# Reading an antibody interface with YgaB

The starting design is an antibody Fv that sits against the helices of Bacillus YgaB, making contact mainly through its VH loops.

Target sequence: MPEFENLVQGQMEIMDKLLYLQAEIERCQKIEKELAALEKKAQLLSIREDISQKRKDLAQIQDLFQKQTEQVIQAYQRIEA

Starting design: VH: QVQLQESGPGLVKPSETLSLTCTVSGFSYRYYDDHWVRQAPGKGLEWLGVISPRRRIYYNTPFTSRLTISVDTSKNQFSLKLSSVTAADTAVYYCARSFLYEFGHWGQGTLVTVSS VL: EIVLTQSPDFQSVTPKEKVTITCRASQSYVLPVHWYQQKPDQSPKLLIKHTDELESGIPSRFSGSGSGTDFTLTINSLEAEDAATYYCQQSDFSYTTFGQGTKLEIK

Numbering runs sequentially along each chain. VH D33, R54 and R56 form salt bridges with a charged patch made of target E13, D16 and K17. CDR-H1 also meets target Y20, L21, K54 and D57, while CDR-H3 covers target I14, I61 and L64. All structures and binding effects here are computed and would need experiments to confirm them.

## Trial 1

Do VH Y31R and L100E tighten or loosen binding? VH Y31 lies against target Y20 and L21 and hydrogen-bonds to K17 and D57; VH L100 meets target Q60, I61 and L64.

Predicted binding is greatly loosened, and no reliable pose emerges. Charges probably suit these largely hydrophobic surfaces poorly, though either substitution could be responsible.

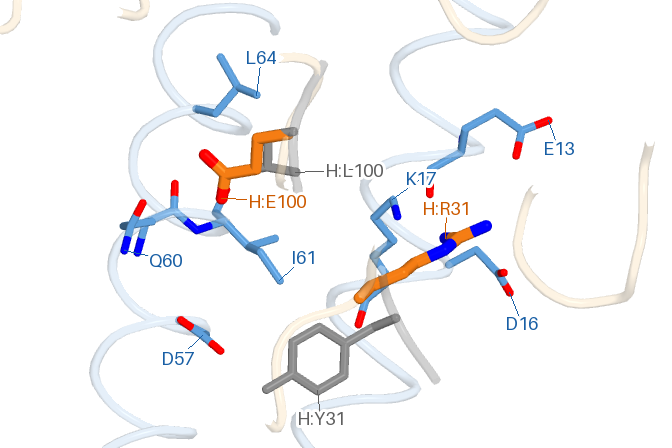
VH Y31R and L100E overlaid on the earlier pose, with old side chains gray, new ones orange and target residues, including K17, D57 and I61, blue. The close-ups each come from a single predicted structure, whose polar contacts are dashed; a bond that most other predictions lack is treated as absent in the text.

## Trial 2

Do VL S28R and Y29L make a better or a worse binder? VL S28 has no steady contact, and VL Y29 only grazes target E3 and L7.

A much worse binder is predicted, with no dependable placement. Such faint original contacts do not explain the loss.

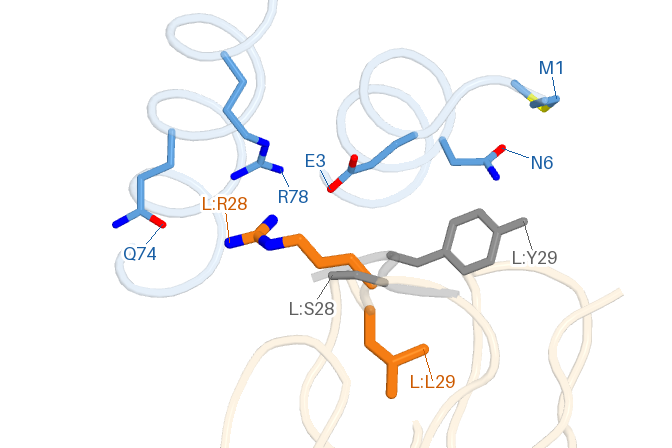
VL S28R and Y29L overlaid on the earlier pose, near target E3, N6 and R78.

## Trial 3

How do VH S28T and Y29N alter the interaction? VH S28 makes no lasting contact, while VH Y29 rests against target K54.

They leave predicted binding about the same, so neither is kept. Neither new residue holds a contact, although VL V30 gains a backbone hydrogen bond to target Q71. The tyrosine seems dispensable at this stage.

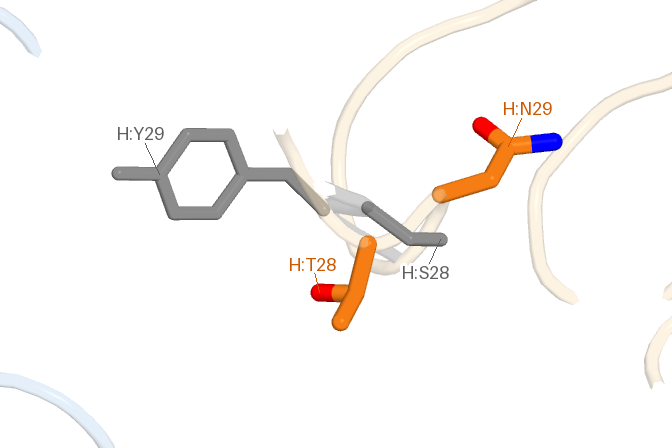
VH S28T and Y29N, with the old binder overlaid on the new pose and no target residue close enough to draw.

## Trial 4

With VH Y29M and F99G, is binding tightened or loosened? VH Y29 touches target K54; VH F99 lies against target D57, Q60 and I61, with a backbone hydrogen bond to K17.

Sharply loosened, by the look of the prediction, and the pose is uncertain. Since VH position 29 tolerates asparagine, losing the phenylalanine ring is the likelier cause, though it is not tested alone.

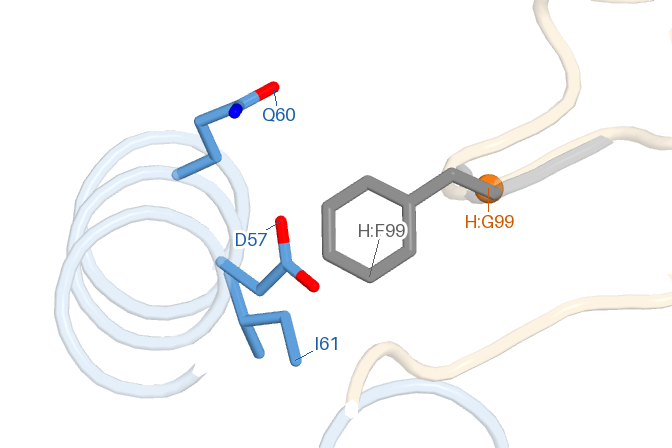
VH F99G overlaid on the earlier pose, beside target D57, Q60 and I61.

## Trial 5

Is the binder better or worse with VH R30M and VL F93L? The arginine leans on target Y20, and the phenylalanine on target Q9, G10 and E13.

It is predicted to be far worse. Packing may suffer at either site, but there is no trustworthy pose to show how.

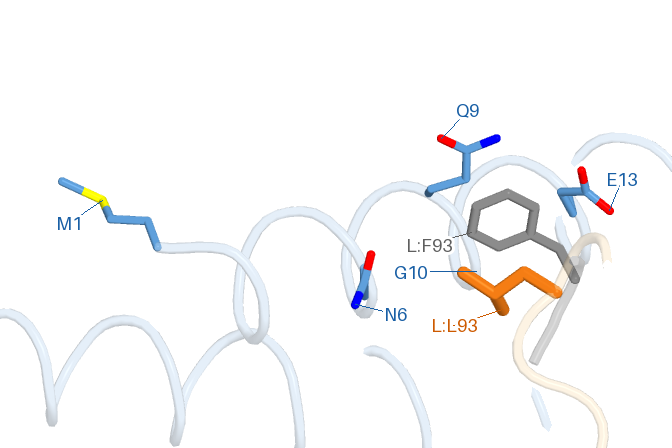
VL F93L near target Q9, G10 and E13.

## Trial 6

What do VH Y31D and L100Y do to the interaction? VH Y31 contacts target K17, Y20, L21 and D57; VH L100 contacts target Q60, I61 and L64.

The modelled interaction is greatly diminished, and its geometry is unresolved. Aspartate may repel target D57, and tyrosine may be too bulky for the leucine's place.

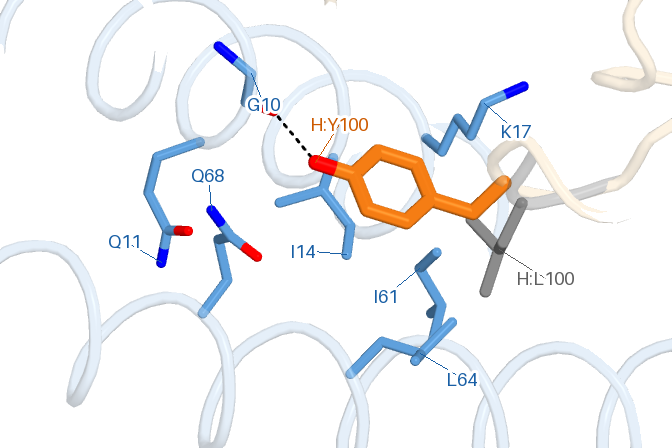
VH L100Y among target I14, K17, I61 and L64.

## Trial 7

Does binding tighten or loosen with VH D33E and R54H? The original residues form salt bridges with target K17 and D16, respectively.

It is expected to loosen greatly, and no convincing pose appears. Glutamate keeps the charge but may overreach, while the shorter, mostly neutral histidine probably replaces arginine poorly.

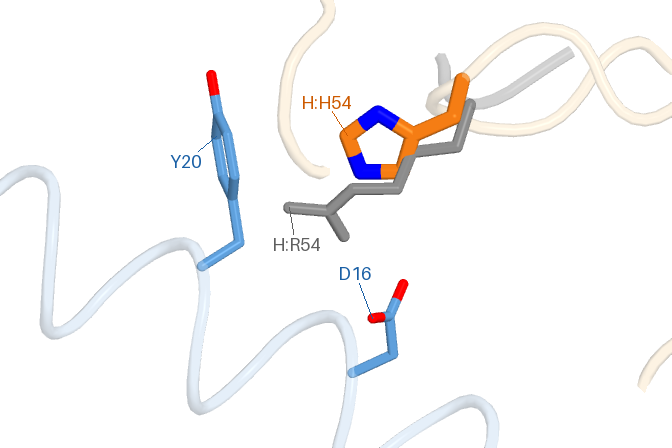
VH R54H overlaid on the earlier pose, near target D16 and Y20.

## Trial 8

Would VH D33E and R56H give a better or a worse binder? VH D33 pairs with target K17, and VH R56 with target E13 and D16.

A far worse one is predicted, again without a settled pose. The charged patch may demand precise reach and charge, although VH D33E, shared with trial 7, could explain both results.

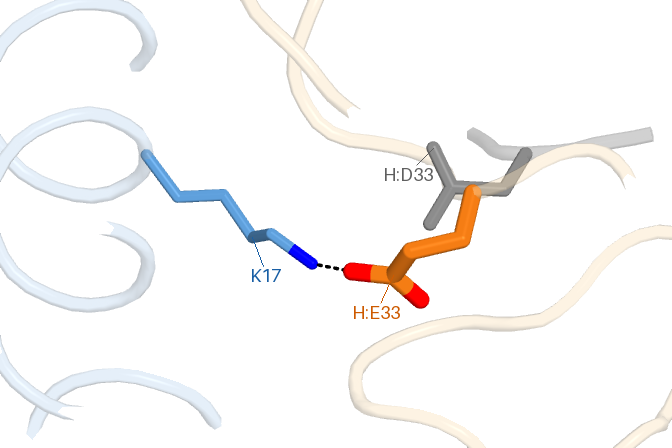
VH D33E beside target K17.

## Trial 9

How do VL Y29E and F93V change the interaction? The tyrosine brushes target E3 and L7, and the phenylalanine covers target Q9, G10 and E13.

The predicted interaction is diminished, so the starting design remains the reference, the best so far. The new contacts are uncertain; repulsion between the glutamate and target E3 is one possible cause.

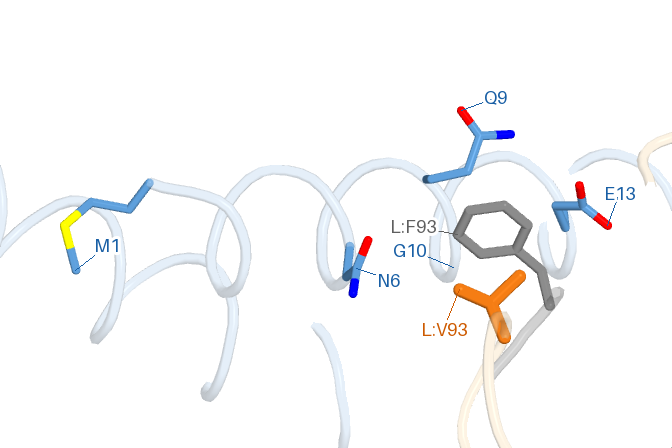
VL F93V near target Q9, G10 and E13.

## Trial 10

With VH P53L and VL F93G, is binding tightened or loosened? The proline has no stable contact, while the phenylalanine rests on target Q9, G10 and E13.

Greatly tightened, according to the prediction, and this design becomes the reference. VH L53 packs against target D16, K17 and Y20, while VL G93 only skims the surface. VH Y29, S52 and Y58 gain hydrogen bonds to target D50, E13 and Q9, respectively. Leucine plausibly fills unused space while glycine lets the loops settle, but their contributions cannot be separated.

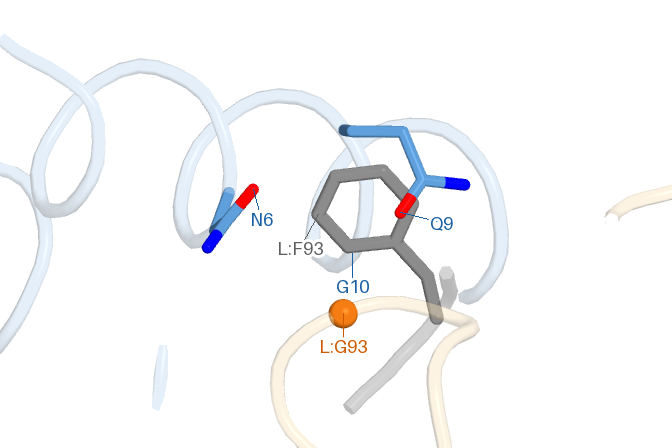
VL F93G near target N6, Q9 and G10, with the old binder overlaid on the new pose.

## Trial 11

Do VH L53I and Y101T make the binder better or worse? VH L53 lies against target D16, K17 and Y20, and VH Y101 against target I14 and L64.

Worse, in the prediction. Of the leucine's partners, isoleucine keeps only target K17, and threonine scarcely reaches target L64. Hydrogen bonds elsewhere also disappear, despite some new VL packing. Both replacements branch near the backbone and may lack the necessary reach.

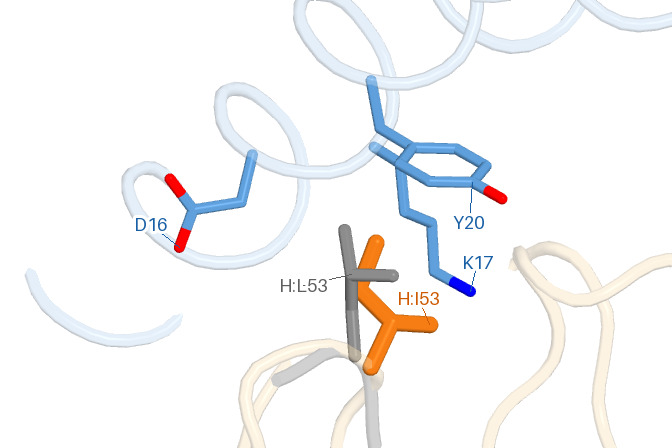
VH L53I beside target D16, K17 and Y20.

## Trial 12

How do VH Y29D and VL S94G affect the interaction? The tyrosine now hydrogen-bonds to target D50 and touches Q53 and K54; the serine hydrogen-bonds to target Q9.

The computed interaction is diminished. VH D29 forms a salt bridge with target K54, but VL G94 has no steady partner, and other hydrogen bonds to target N6, Q9 and Q71 vanish. The new charge pair apparently cannot repay these losses.

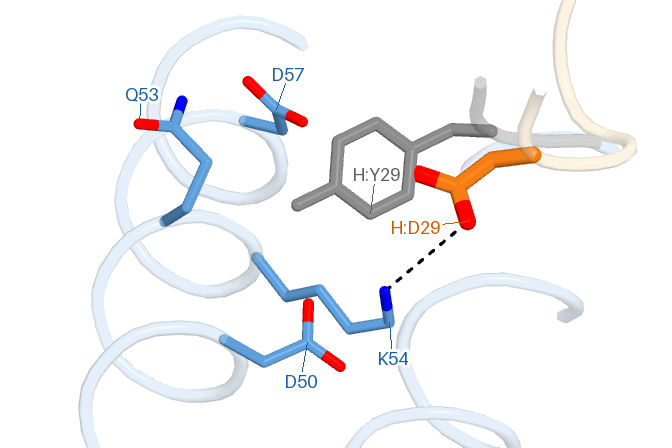
VH Y29D near target D50, Q53 and K54.

## Trial 13

Do VH S52K and L100I tighten or loosen binding? The serine hydrogen-bonds to target E13, and the leucine meets target Q60, I61 and L64.

Predicted binding is tightened, and both substitutions join the reference. VH K52 forms a salt bridge with target E13, VH I100 packs against target I14 and L64, and VH Y101 trades target L64 for Q68. The gain may come from charge pairing, a better hydrophobic fit, or both.

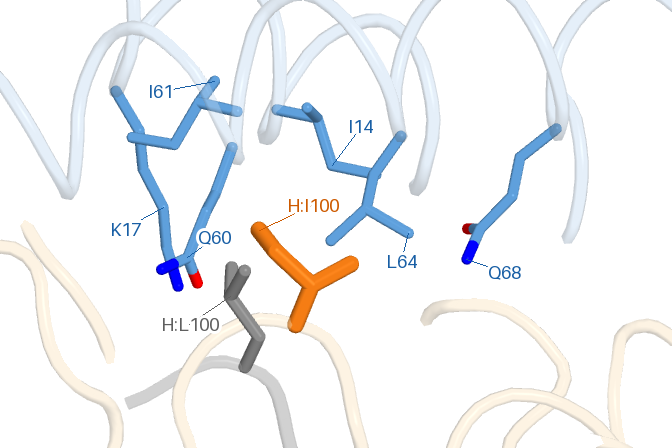
VH L100I among target I14, Q60, I61 and L64.

## Trial 14

Is a binder carrying VH F27M and Y32W better or worse? VH F27 has no regular contact, while VH Y32 touches and hydrogen-bonds to target D57.

Neither; predicted binding stays comparable, and the reference stands. Methionine finds no steady partner, and tryptophan keeps the hydrogen bond, suggesting that either aromatic donor can serve.

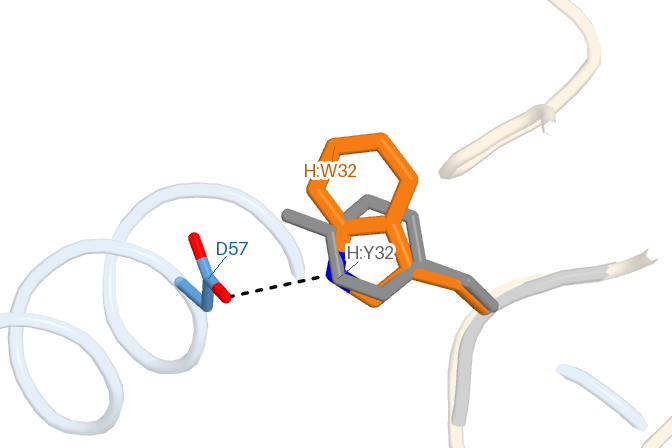
VH Y32W beside target D57.

## Trial 15

How do VH Y29S and VL S91G alter the interaction? The tyrosine lies along target D50, Q53 and K54, hydrogen-bonding to D50; VL S91 has no persistent contact.

The predicted interaction is greatly diminished. The pose shifts, VH S29 only grazes target K54, and VH F27 takes over the tyrosine's patch. VH R56 and Y58 lose contacts with target E13. The tyrosine may matter more now than in trial 3, or the glycine may unsettle CDR-L3.

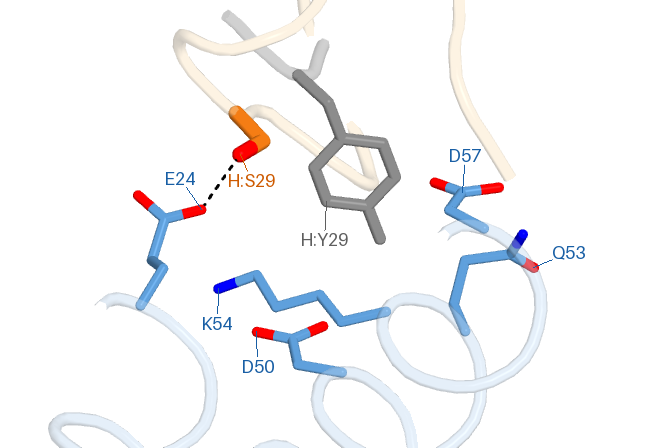
VH Y29S near target D50, Q53 and K54.

## Trial 16

With VL Y29V and S94G, does binding tighten or loosen? The tyrosine rests on target A75, and the serine lightly touches target Q9.

It loosens greatly in the model. Neither replacement holds a contact, and the binder shifts, gaining some packing but taking VH I100 and Y101 off target I14. These peripheral VL residues may help orient the whole Fv.

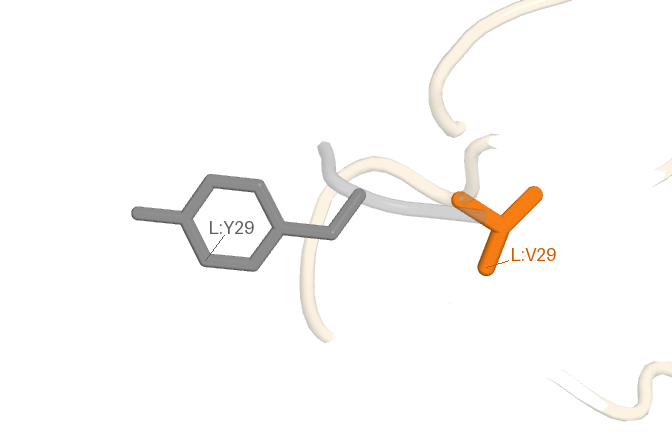
VL Y29V, with the old binder overlaid on the new pose and no target residue close enough to draw.

## Trial 17

What do VH Y101E and VL Y95W do to the interaction? VH Y101 lies against target I14 and Q68, and VL Y95 against target N6.

The modelled interaction is diminished, so neither is kept. Glutamate only brushes target L64 and Q68, and tryptophan hardly meets target N6. VH K52 loses its salt bridge and approaches the like-charged target K17. Poorer packing and charge repulsion may both contribute.

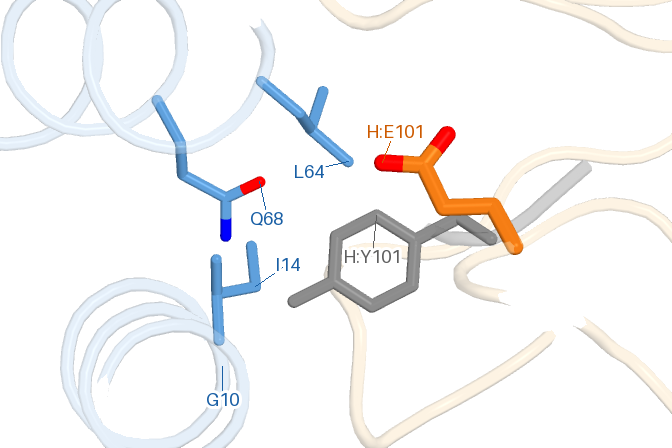
VH Y101E near target I14, L64 and Q68.

## The resulting design and what YgaB favors

The best design comes from trial 13. It carries VH S52K, P53L and L100I with VL F93G, and is predicted to bind far better than the start, in a confidently modelled pose.

Final design: VH: QVQLQESGPGLVKPSETLSLTCTVSGFSYRYYDDHWVRQAPGKGLEWLGVIKLRRRIYYNTPFTSRLTISVDTSKNQFSLKLSSVTAADTAVYYCARSFIYEFGHWGQGTLVTVSS VL: EIVLTQSPDFQSVTPKEKVTITCRASQSYVLPVHWYQQKPDQSPKLLIKHTDELESGIPSRFSGSGSGTDFTLTINSLEAEDAATYYCQQSDGSYTTFGQGTKLEIK

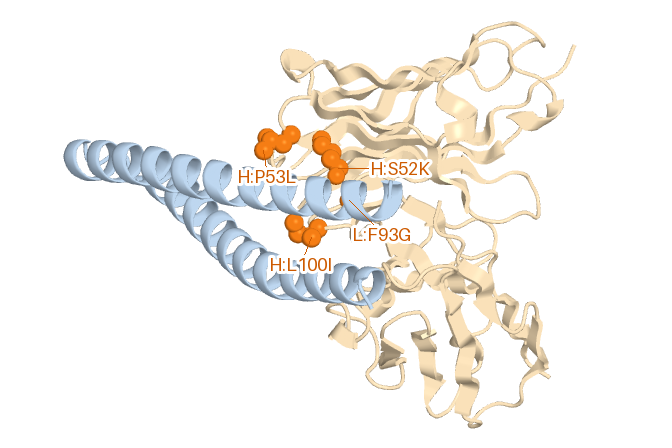
The whole final complex, with the target pale blue, the binder pale orange and side chains that differ from the start as orange spheres.

The predictions favor complementary charges at the central patch: VH D33 for target K17, VH K52 for target E13, and VH R54 and R56 for target D16. Around it, they favor leucine at VH 53 against target Y20, isoleucine at VH 100 against target I14 and L64, and aromatic rings at VH 31, 99 and 101. VH 32 accepts tyrosine or tryptophan as a donor to target D57. At the edges, the favored design keeps tyrosine at position 29 of both chains and has glycine at VL 93.

The predictions argue against charges at VH 31, 100 or 101, removing the VH F99 ring, lengthening VH D33, histidine in place of the CDR-H2 arginines, and glycine at VL 91 or 94. Because every substitution is tested in a pair, these preferences for single positions remain inferences.